The target was a DUF3107 domain-containing protein from an Actinomycetes bacterium.

Target sequence: MAEDNDRIRMELAFDGGQIISALVNAAAADDLEKALSGSPDGVFTLDADDGSFVIPLRRVVYVKRFSREMQIGFAGSLS

Starting antibody Fv, numbered sequentially along each chain: VH: EVQLQQSGPELVKPGASVKMSCKASGYASTPSFNHWVKQKPGQGLEWIGYINLQNGEAKYNEKFKGKATLTSDKSSSTAYMELSSLTSEDSAVYYCARSSTMHYWGQGTLVTVSA VL: DIVMTQSPATLSVTPGDRVSLSCRASQSIEDELHWYRQKSHESPRLLIKYASIRASGIPSRFSGSGSGSDFTLSINSVEPEDVGVYYCQNSYDDPNTFGSGTKLEIK

The two are predicted to dock like this:
Amino acid sequence: MAEDNDRIRMELAFDGGQIISALVNAAAADDLEKALSGSPDGVFTLDADDGSFVIPLRRVVYVKRFSREMQIGFAGSLS
Amino acid sequence: EVQLQQSGPELVKPGASVKMSCKASGYASTPSFNHWVKQKPGQGLEWIGYINLQNGEAKYNEKFKGKATLTSDKSSSTAYMELSSLTSEDSAVYYCARSSTMHYWGQGTLVTVSA
Amino acid sequence: DIVMTQSPATLSVTPGDRVSLSCRASQSIEDELHWYRQKSHESPRLLIKYASIRASGIPSRFSGSGSGSDFTLSINSVEPEDVGVYYCQNSYDDPNTFGSGTKLEIK
């Protein structure tokens, strides 16, 4: 049974090839995914631990939400 | 933690309008989606619609088009709902809920329509 | 509109029982199904999102399963505090819709 964490890691890929990774509130991740599934016009502000991203929605190719088990990639020894 | 504070109870006459508010505190910009949900006494939950505070777009349950009007003020993180042409069928508790999965809920605003 | 059908309407149980609540969508909604509990005189509370993800702070006795059009909320050992009405809700399409609810009572 998957559990929701307060903080989750997301990966966003853009049509120019850039990929970003961010640690965000789970509710914010849900909102981004909802915004992408609707009419993806304009921008979306995504608040992450290290700042805010203003994301042009129509430039996003995919997003990936990492499972609780996969969040180890943000372990402190590597950042 | 996000906290939602709704405006106080309303006692109104048939035919009037009422405007209620839902203010979020606890962080600067999200959640973006504010849902409104109706619950008549002893009954279930009925989805009215949502407004996206990031862009002002609103979506409505067809049943509530012409009855409910959703607006927002992004800078204060406040969502509003106005109910028009009130009848006894509009007497209910109205909840706001934030996030696309309705993770945060306000305490409800009781509207009583009485002659 | 997508119709969400919940069963049973009422479920009377003894503390410690394992129970399952059913929710069916009139068409596939993939995993866009969420579960809420509303205790008497309280606001609803999110329990499970996206069919199977337990929300933060929700006890491990709650679990969700299913995809497509058939979904189940399970409570593996009911406690007296679990009394309330349970609603499923689709977020697949606009407008979103709630089911009619399942009332959970203690005998």
């Amino acid at each position: 049974m998957a559990e929701d964490n307060d903080r989750i890691r997301m990966e966003l890929a853009f049509d120019g090839g850039q990929i970003i990774s961010a640690l965000v509130n789970a509710a914010a991740a849900d909102d981004l995914e909802k915004a992408l599934s609707g009419s993806p016009d304009g921008v979306f502000t995504l608040d992450a631990d290290d700042g805010s991203f203003v994301i042009p929605l129509r430039r996003v190719v995919y997003v990936k939400r990492f499972s609780r088990e996969m969040q180890i990639g943000f372990a402190g020894s590597l950042s | 933690e996000v906290q939602l504070q709704q405006s106080g109870p309303e006692l109104v006459k048939p035919g009037a309008s009422v405007k209620m508010s839902c203010k979020a505190s606890g962080y600067a910009s999200t959640p973006s989606f504010n849902h409104w949900v109706k619950q008549k006494p002893g009954q279930g939950l009925e989805w009215i619609g949502y407004i996206n505070l990031q862009n002002g777009e609103a979506k409505y349950n067809e049943k509530f088009k012409g009855k409910a009007t959703l607006t927002s003020d992004k800078s204060s993180s406040t969502a509003y709902m106005e109910l028009s042409s009130l009848t006894s069928e509009d007497s209910a508790v109205y909840y706001c809920a934030r996030s696309s999965t309705m993770h945060y809920w306000g305490q409800g605003t009781l509207v009583t329509v009485s002659a | 509109d997508i119709v969400m059908t919940q069963s049973p309407a009422t479920l009377s149980v003894t503390p410690g029982d394992r129970v399952s609540l059913s929710c069916r969508a009139s068409q596939s909604i993939e995993d866009e199904l969420h579960w809420y509990r509303q205790k008497s005189h309280e606001s609803p509370r999110l329990l499970i999102k996206y069919a199977s993800i337990r929300a933060s702070g929700i006890p491990s006795r709650f679990s969700g399963s299913g995809s497509g059009s058939d979904f189940t909320l399970s409570i593996n050992s009911v406690e007296p505090e679990d009394v309330g009405v349970y609603y499923c809700q689709n977020s697949y399409d606009d407008p979103n819709t709630f089911g009619s609810g399942t009332k959970l009572e203690i005998k």

All the structures here were modeled, so take every effect on binding as a prediction rather than a measurement.

## VL K49R

We began in the framework with VL K49R, which ranked about level with the starting sequence. The lysine had formed salt bridges with target D4 and D30, close to the like charge of target R65. Arginine kept the D30 bridge and the positive neighbor but lost D4, while the VH gained packing on target A26 and A27. Those changes may have canceled out, and the lysine stayed.

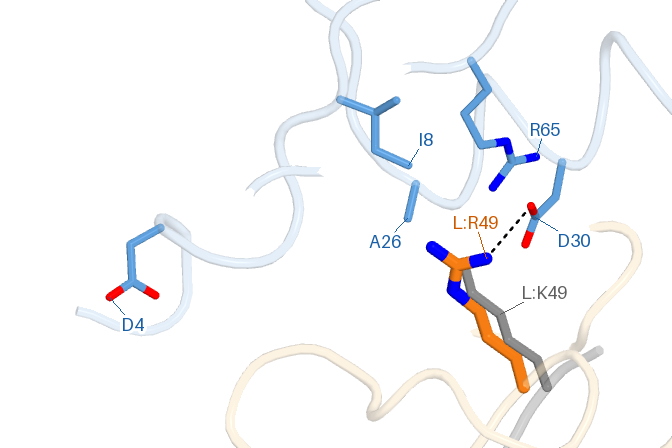
VL K49R near target D4, D30 and R65, with the old side chain gray, the new one orange and target residues blue. Dashes in these pictures mark polar contacts in a single prediction; a bond that most other predictions lack is treated as absent in the text.

## VL I53F

In CDR-L2, VL I53F was predicted to impair binding. Isoleucine had rested against target D4, whereas phenylalanine only grazed target E69. The binder shifted, VL K49 lost its bridge to D4, and VL R54 lost a backbone hydrogen bond, although VL S56 gained contacts. The ring was perhaps too bulky for the original arrangement, and it was dropped.

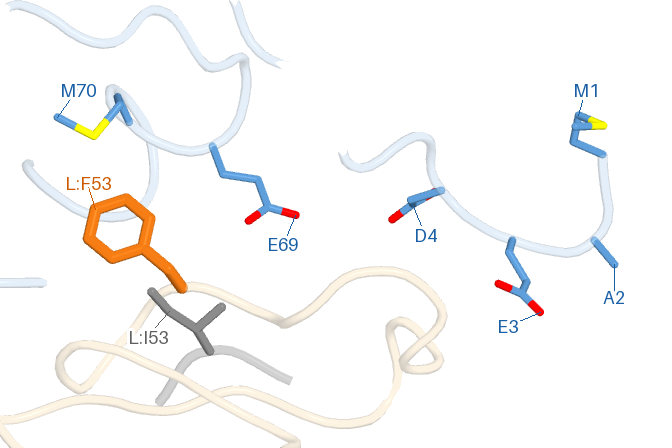
VL I53F with target M1 through D4, E69 and M70.

## VH Y50W and VL R54N

Pairing VH Y50W in CDR-H2 with VL R54N in CDR-L2 left the ranking essentially unchanged. Tryptophan lay against target K34, just as tyrosine had. Asparagine gave up all the arginine's contacts with the target's N-terminus, including a salt bridge to E3, which suggested that this end of the target might contribute little. Neither mutation was kept.

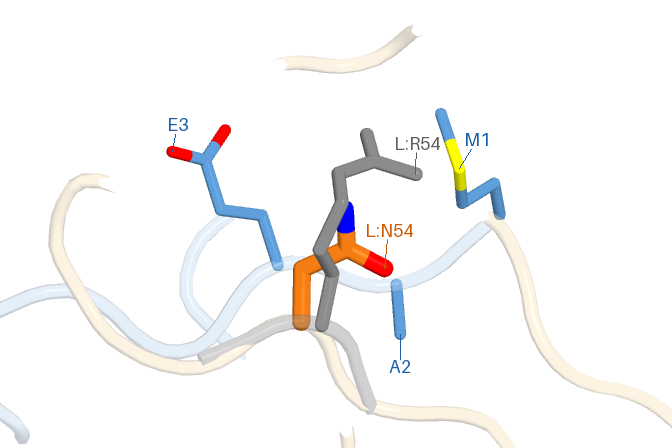
VL R54N beside target M1, A2 and E3.

## VH S99G and VL S91G

For VH S99G in CDR-H3 with VL S91G in CDR-L3, the predicted effect was neutral. VH position 99 lost its hydrogen bond to target D31, while VL position 91 gained one from its backbone to target K34. One may have paid for the other, and the parent sequence stood.

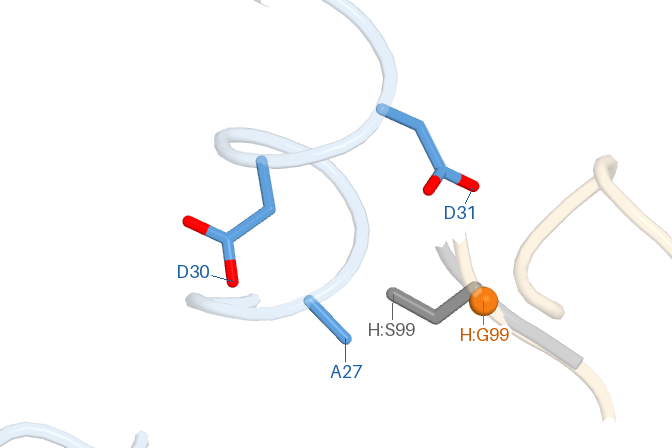
VH S99G with target A27, D30 and D31.

## VL N96E

Next came VL N96E in CDR-L3, and this mutant ranked higher. Asparagine had made no lasting contact, but glutamate formed a salt bridge with K34 on a target helix. VH S99 also gained packing on target A27. The likely lesson was that a lysine already flanked by aromatic rings could still use a partner for its charge. VL E96 entered the parent sequence.

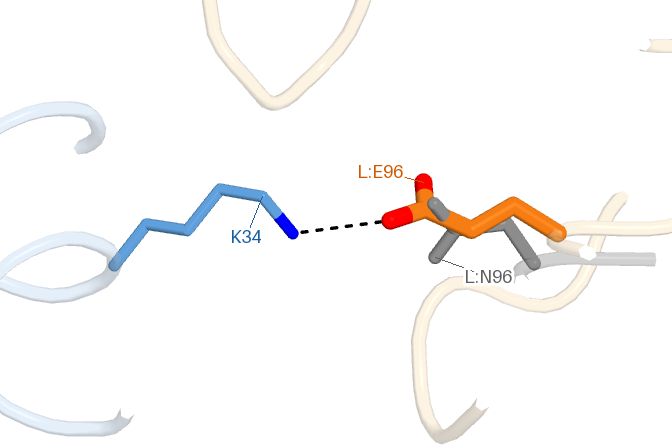
VL N96E and target K34.

## VH F33Y

Adding a hydroxyl in CDR-H1, through VH F33Y, made little predicted difference. Both rings lay against target D31 and K34, although tyrosine lost the contact with target A35. The hydroxyl apparently found nothing useful to do, and phenylalanine remained.

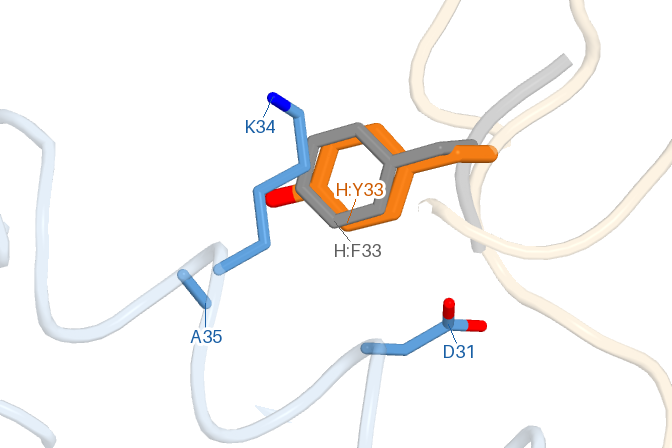
VH F33Y with target D31, K34 and A35.

## VH S29R

In the same loop, VH S29R ranked alongside the parent sequence. Serine had only brushed target N25, A28 and D47. Arginine packed against T45 on a target strand but formed no salt bridge, which may explain why it added so little. It was not adopted in this round.

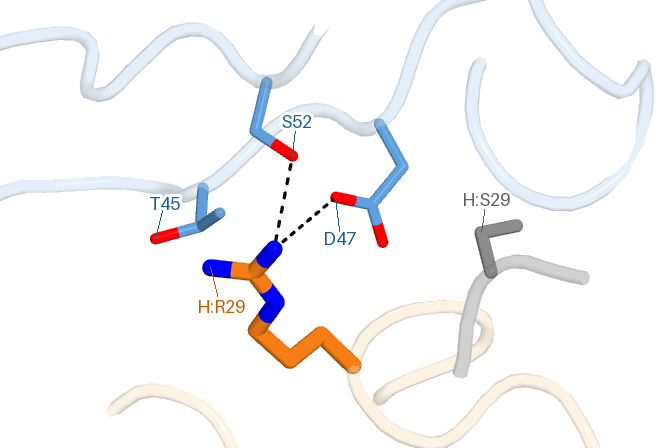
VH S29R near target T45, D47 and S52, with the old binder laid onto the new pose.

## VH S100A

VH S100A, in CDR-H3, was predicted to improve binding. Removing the hydroxyl cost hydrogen bonds to target D31 and the backbone of D30. Yet alanine kept its own backbone bond to D31, stayed against target K34 and now packed against D30.

Why might losing hydrogen bonds help? A hydroxyl must shed water to enter an interface, and here its bonds may not have repaid that cost. VH A100 joined VL E96 in the parent sequence.

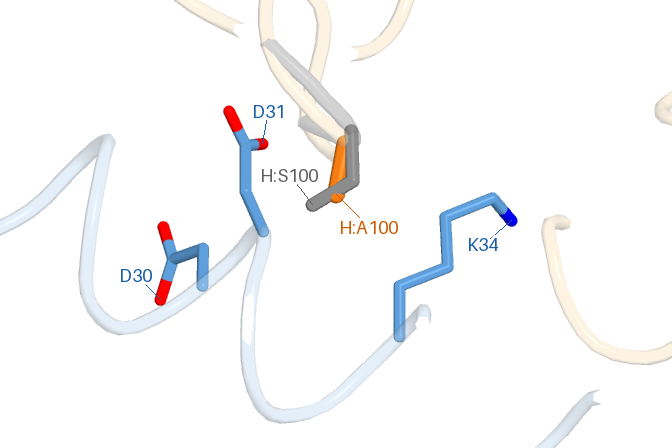
VH S100A among target D30, D31 and K34.

## VH Y50V

The predicted effect of VH Y50V in CDR-H2 was negative. Tyrosine had leaned on target K34, while valine made no stable contact. Recall that tryptophan had preserved this packing: the position seemed to need a side chain large enough to reach the lysine. Tyrosine was retained.

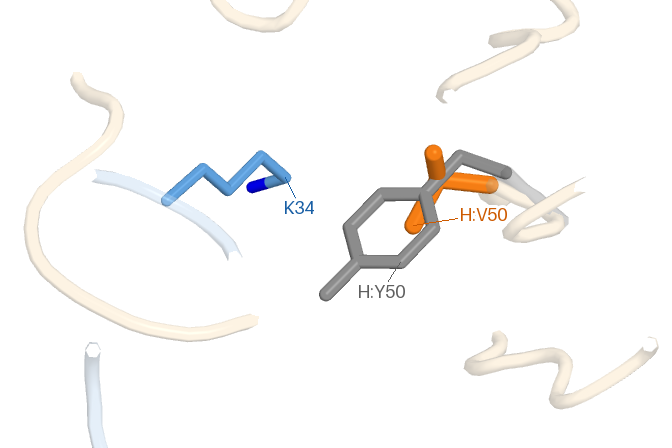
VH Y50V and target K34.

## VH Y50Q and VH S99D

Combining VH Y50Q with VH S99D gave a mutant that ranked far lower. It could not be placed reliably on the target, so its contacts were unknown. Glutamine removed the ring beside target K34, and aspartate put a negative charge where serine had hydrogen-bonded to target D31. Either could have hurt, and both were discarded.

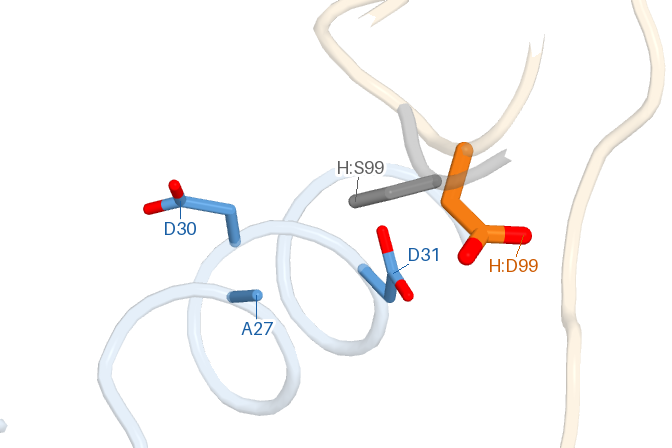
VH S99D with target A27, D30 and D31.

## VH T30P and VH F33D

Two CDR-H1 mutations, VH T30P and VH F33D, were together predicted to impair binding severely. Again, no trustworthy pose emerged. Threonine had merely skimmed target D47, but phenylalanine had covered target D31, K34 and A35. Aspartate may have sacrificed that packing and repelled D31, while proline may have distorted the loop. The parent sequence was kept.

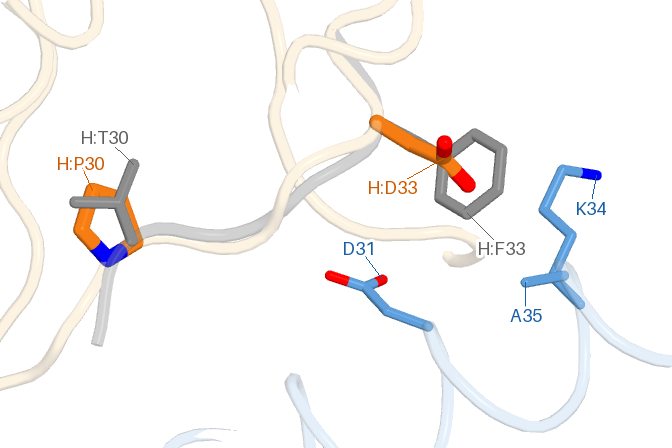
VH F33D and T30P near target D31, K34 and A35, with the mutant laid onto the earlier design's pose.

## VH S32P and VH S99G

With VH S32P in CDR-H1 and VH S99G in CDR-H3, the design ranked lower and was set aside. Proline, which has no backbone NH, still touched target D31 but lost the backbone hydrogen bond to it. Glycine lost another bond to D31, and VH Q54 lost its bond to target T45. Because S99G had been tolerated in a different pair, proline was the likelier cause, though it was never tested alone.

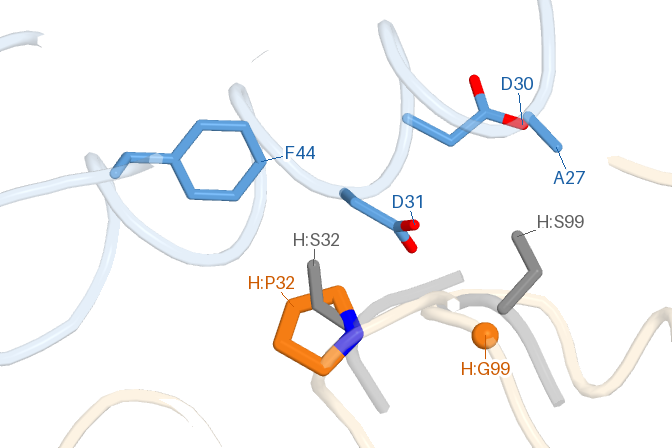
VH S32P and S99G with target A27, D30, D31 and F44.

## VH S29A

VH S29A had no appreciable predicted effect. In this parent sequence the serine packed against target D47, and alanine did the same. The hydroxyl looked dispensable, but removing it offered nothing, so serine stayed.

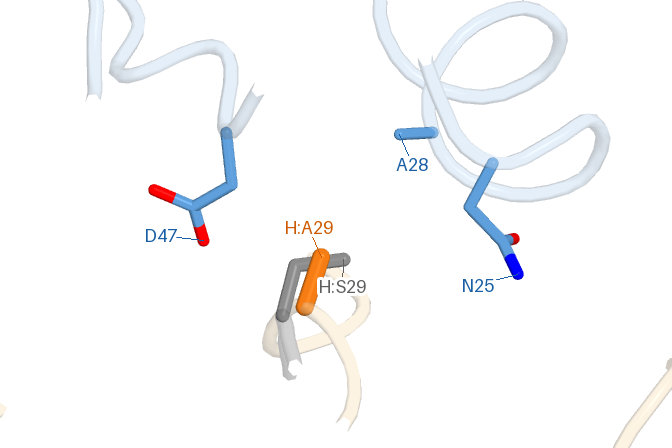
VH S29A near target N25, A28 and D47.

## VH Q54L and VH A100H

The predicted effect of VH Q54L in CDR-H2 with VH A100H in CDR-H3 was strongly negative. Leucine still met target F44 but lost glutamine's packing on target T45 and the hydrogen bond to its backbone. Histidine retained the contacts with target D31 and K34 but no longer packed against D30, and VH S32 lost its packing on D31. A missing polar anchor and crowding at the helix were both plausible causes. Neither mutation went forward.

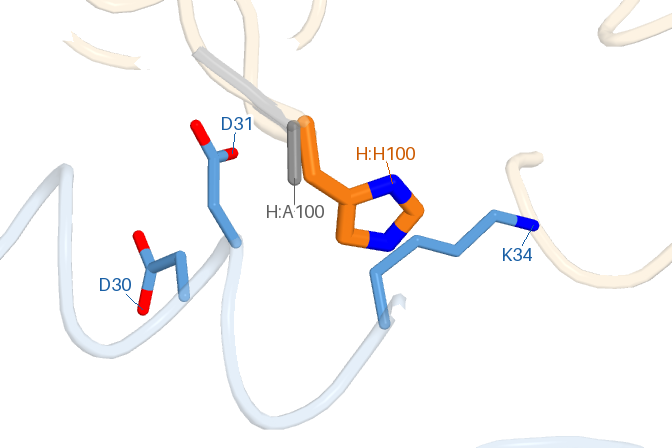
VH A100H with target D30, D31 and K34.

## VL Y50R

Back in CDR-L2, VL Y50R ranked about the same as the parent sequence. Tyrosine had hardly reached target D30, whereas arginine formed salt bridges with both D30 and E33. It also sat near target R65, so repulsion and the cost of shedding water may have consumed the gain. Tyrosine stayed.

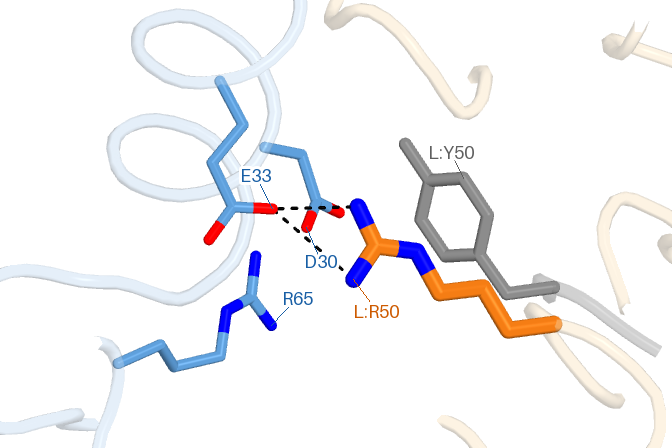
VL Y50R among target D30, E33 and R65.

## VH S29R and VH S32A

VH S29R returned, now with VH S32A, and this CDR-H1 pair ranked higher. Arginine kept the packing on target D47 and added a salt bridge to it. Alanine preserved serine's packing and backbone hydrogen bond to target D31, although VH S99 lost its own bond there.

Remember that arginine alone had been neutral in an earlier parent sequence, where it made no such bridge. The benefit could therefore have come from the bridge, the alanine or their combination. Both mutations were kept.

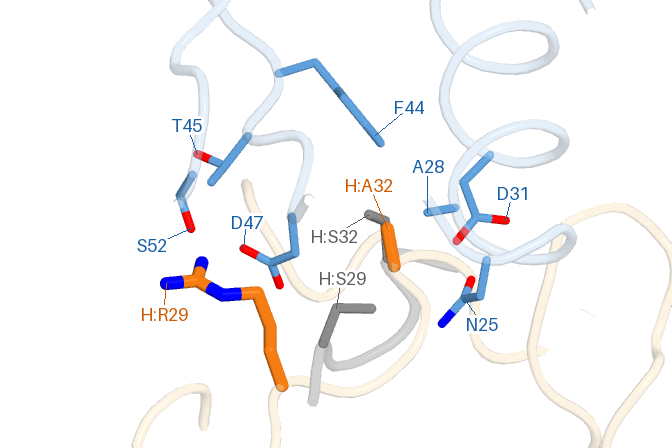
VH S29R and S32A with target residues including D31, F44, T45 and D47.

## The resulting design

The best design carried VH S29R, S32A and S100A with VL N96E. It ranked far higher than the starting sequence, though confidence in its predicted interface was only moderate.

Its sequence: VH: EVQLQQSGPELVKPGASVKMSCKASGYARTPAFNHWVKQKPGQGLEWIGYINLQNGEAKYNEKFKGKATLTSDKSSSTAYMELSSLTSEDSAVYYCARSATMHYWGQGTLVTVSA VL: DIVMTQSPATLSVTPGDRVSLSCRASQSIEDELHWYRQKSHESPRLLIKYASIRASGIPSRFSGSGSGSDFTLSINSVEPEDVGVYYCQNSYDDPETFGSGTKLEIK

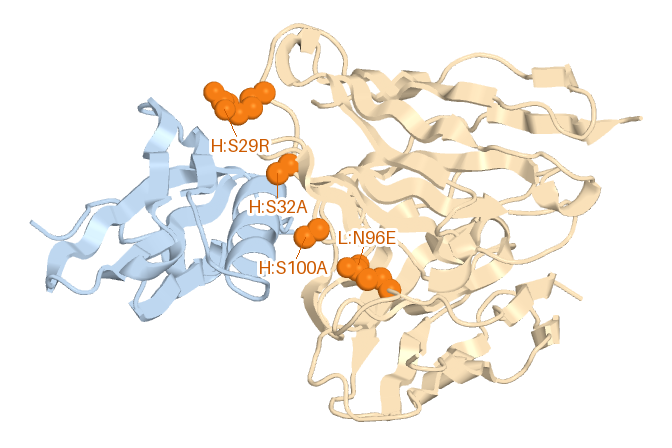
The whole final complex, with the target pale blue, the binder pale orange and side chains that differ from the start as orange spheres.

So what did this target want? The predictions favored a binder centered on its helical residues D30, D31 and K34. Around K34, that meant aromatic rings at VH 33 and 50 and a glutamate at VL 96. Against D31, it meant small side chains at VH 32 and 100, with the backbone supplying the hydrogen bonds. VH T101 and VL K49 provided polar partners for D30.

On the target's strand, the favored design used glutamine at VH 54 to bond to T45 and, alongside the two alanines, arginine at VH 29 to pair with D47. It had no steady contacts with the target's N-terminus.

The predictions argued against valine at VH 50 and phenylalanine at VL 53, and gave no reward for extra positive charge near target R65. With less certainty, because these mutations came in pairs, they also disfavored aspartates facing target D31, prolines in CDR-H1, glutamine at VH 50, leucine at VH 54 and a bulky residue at VH 100.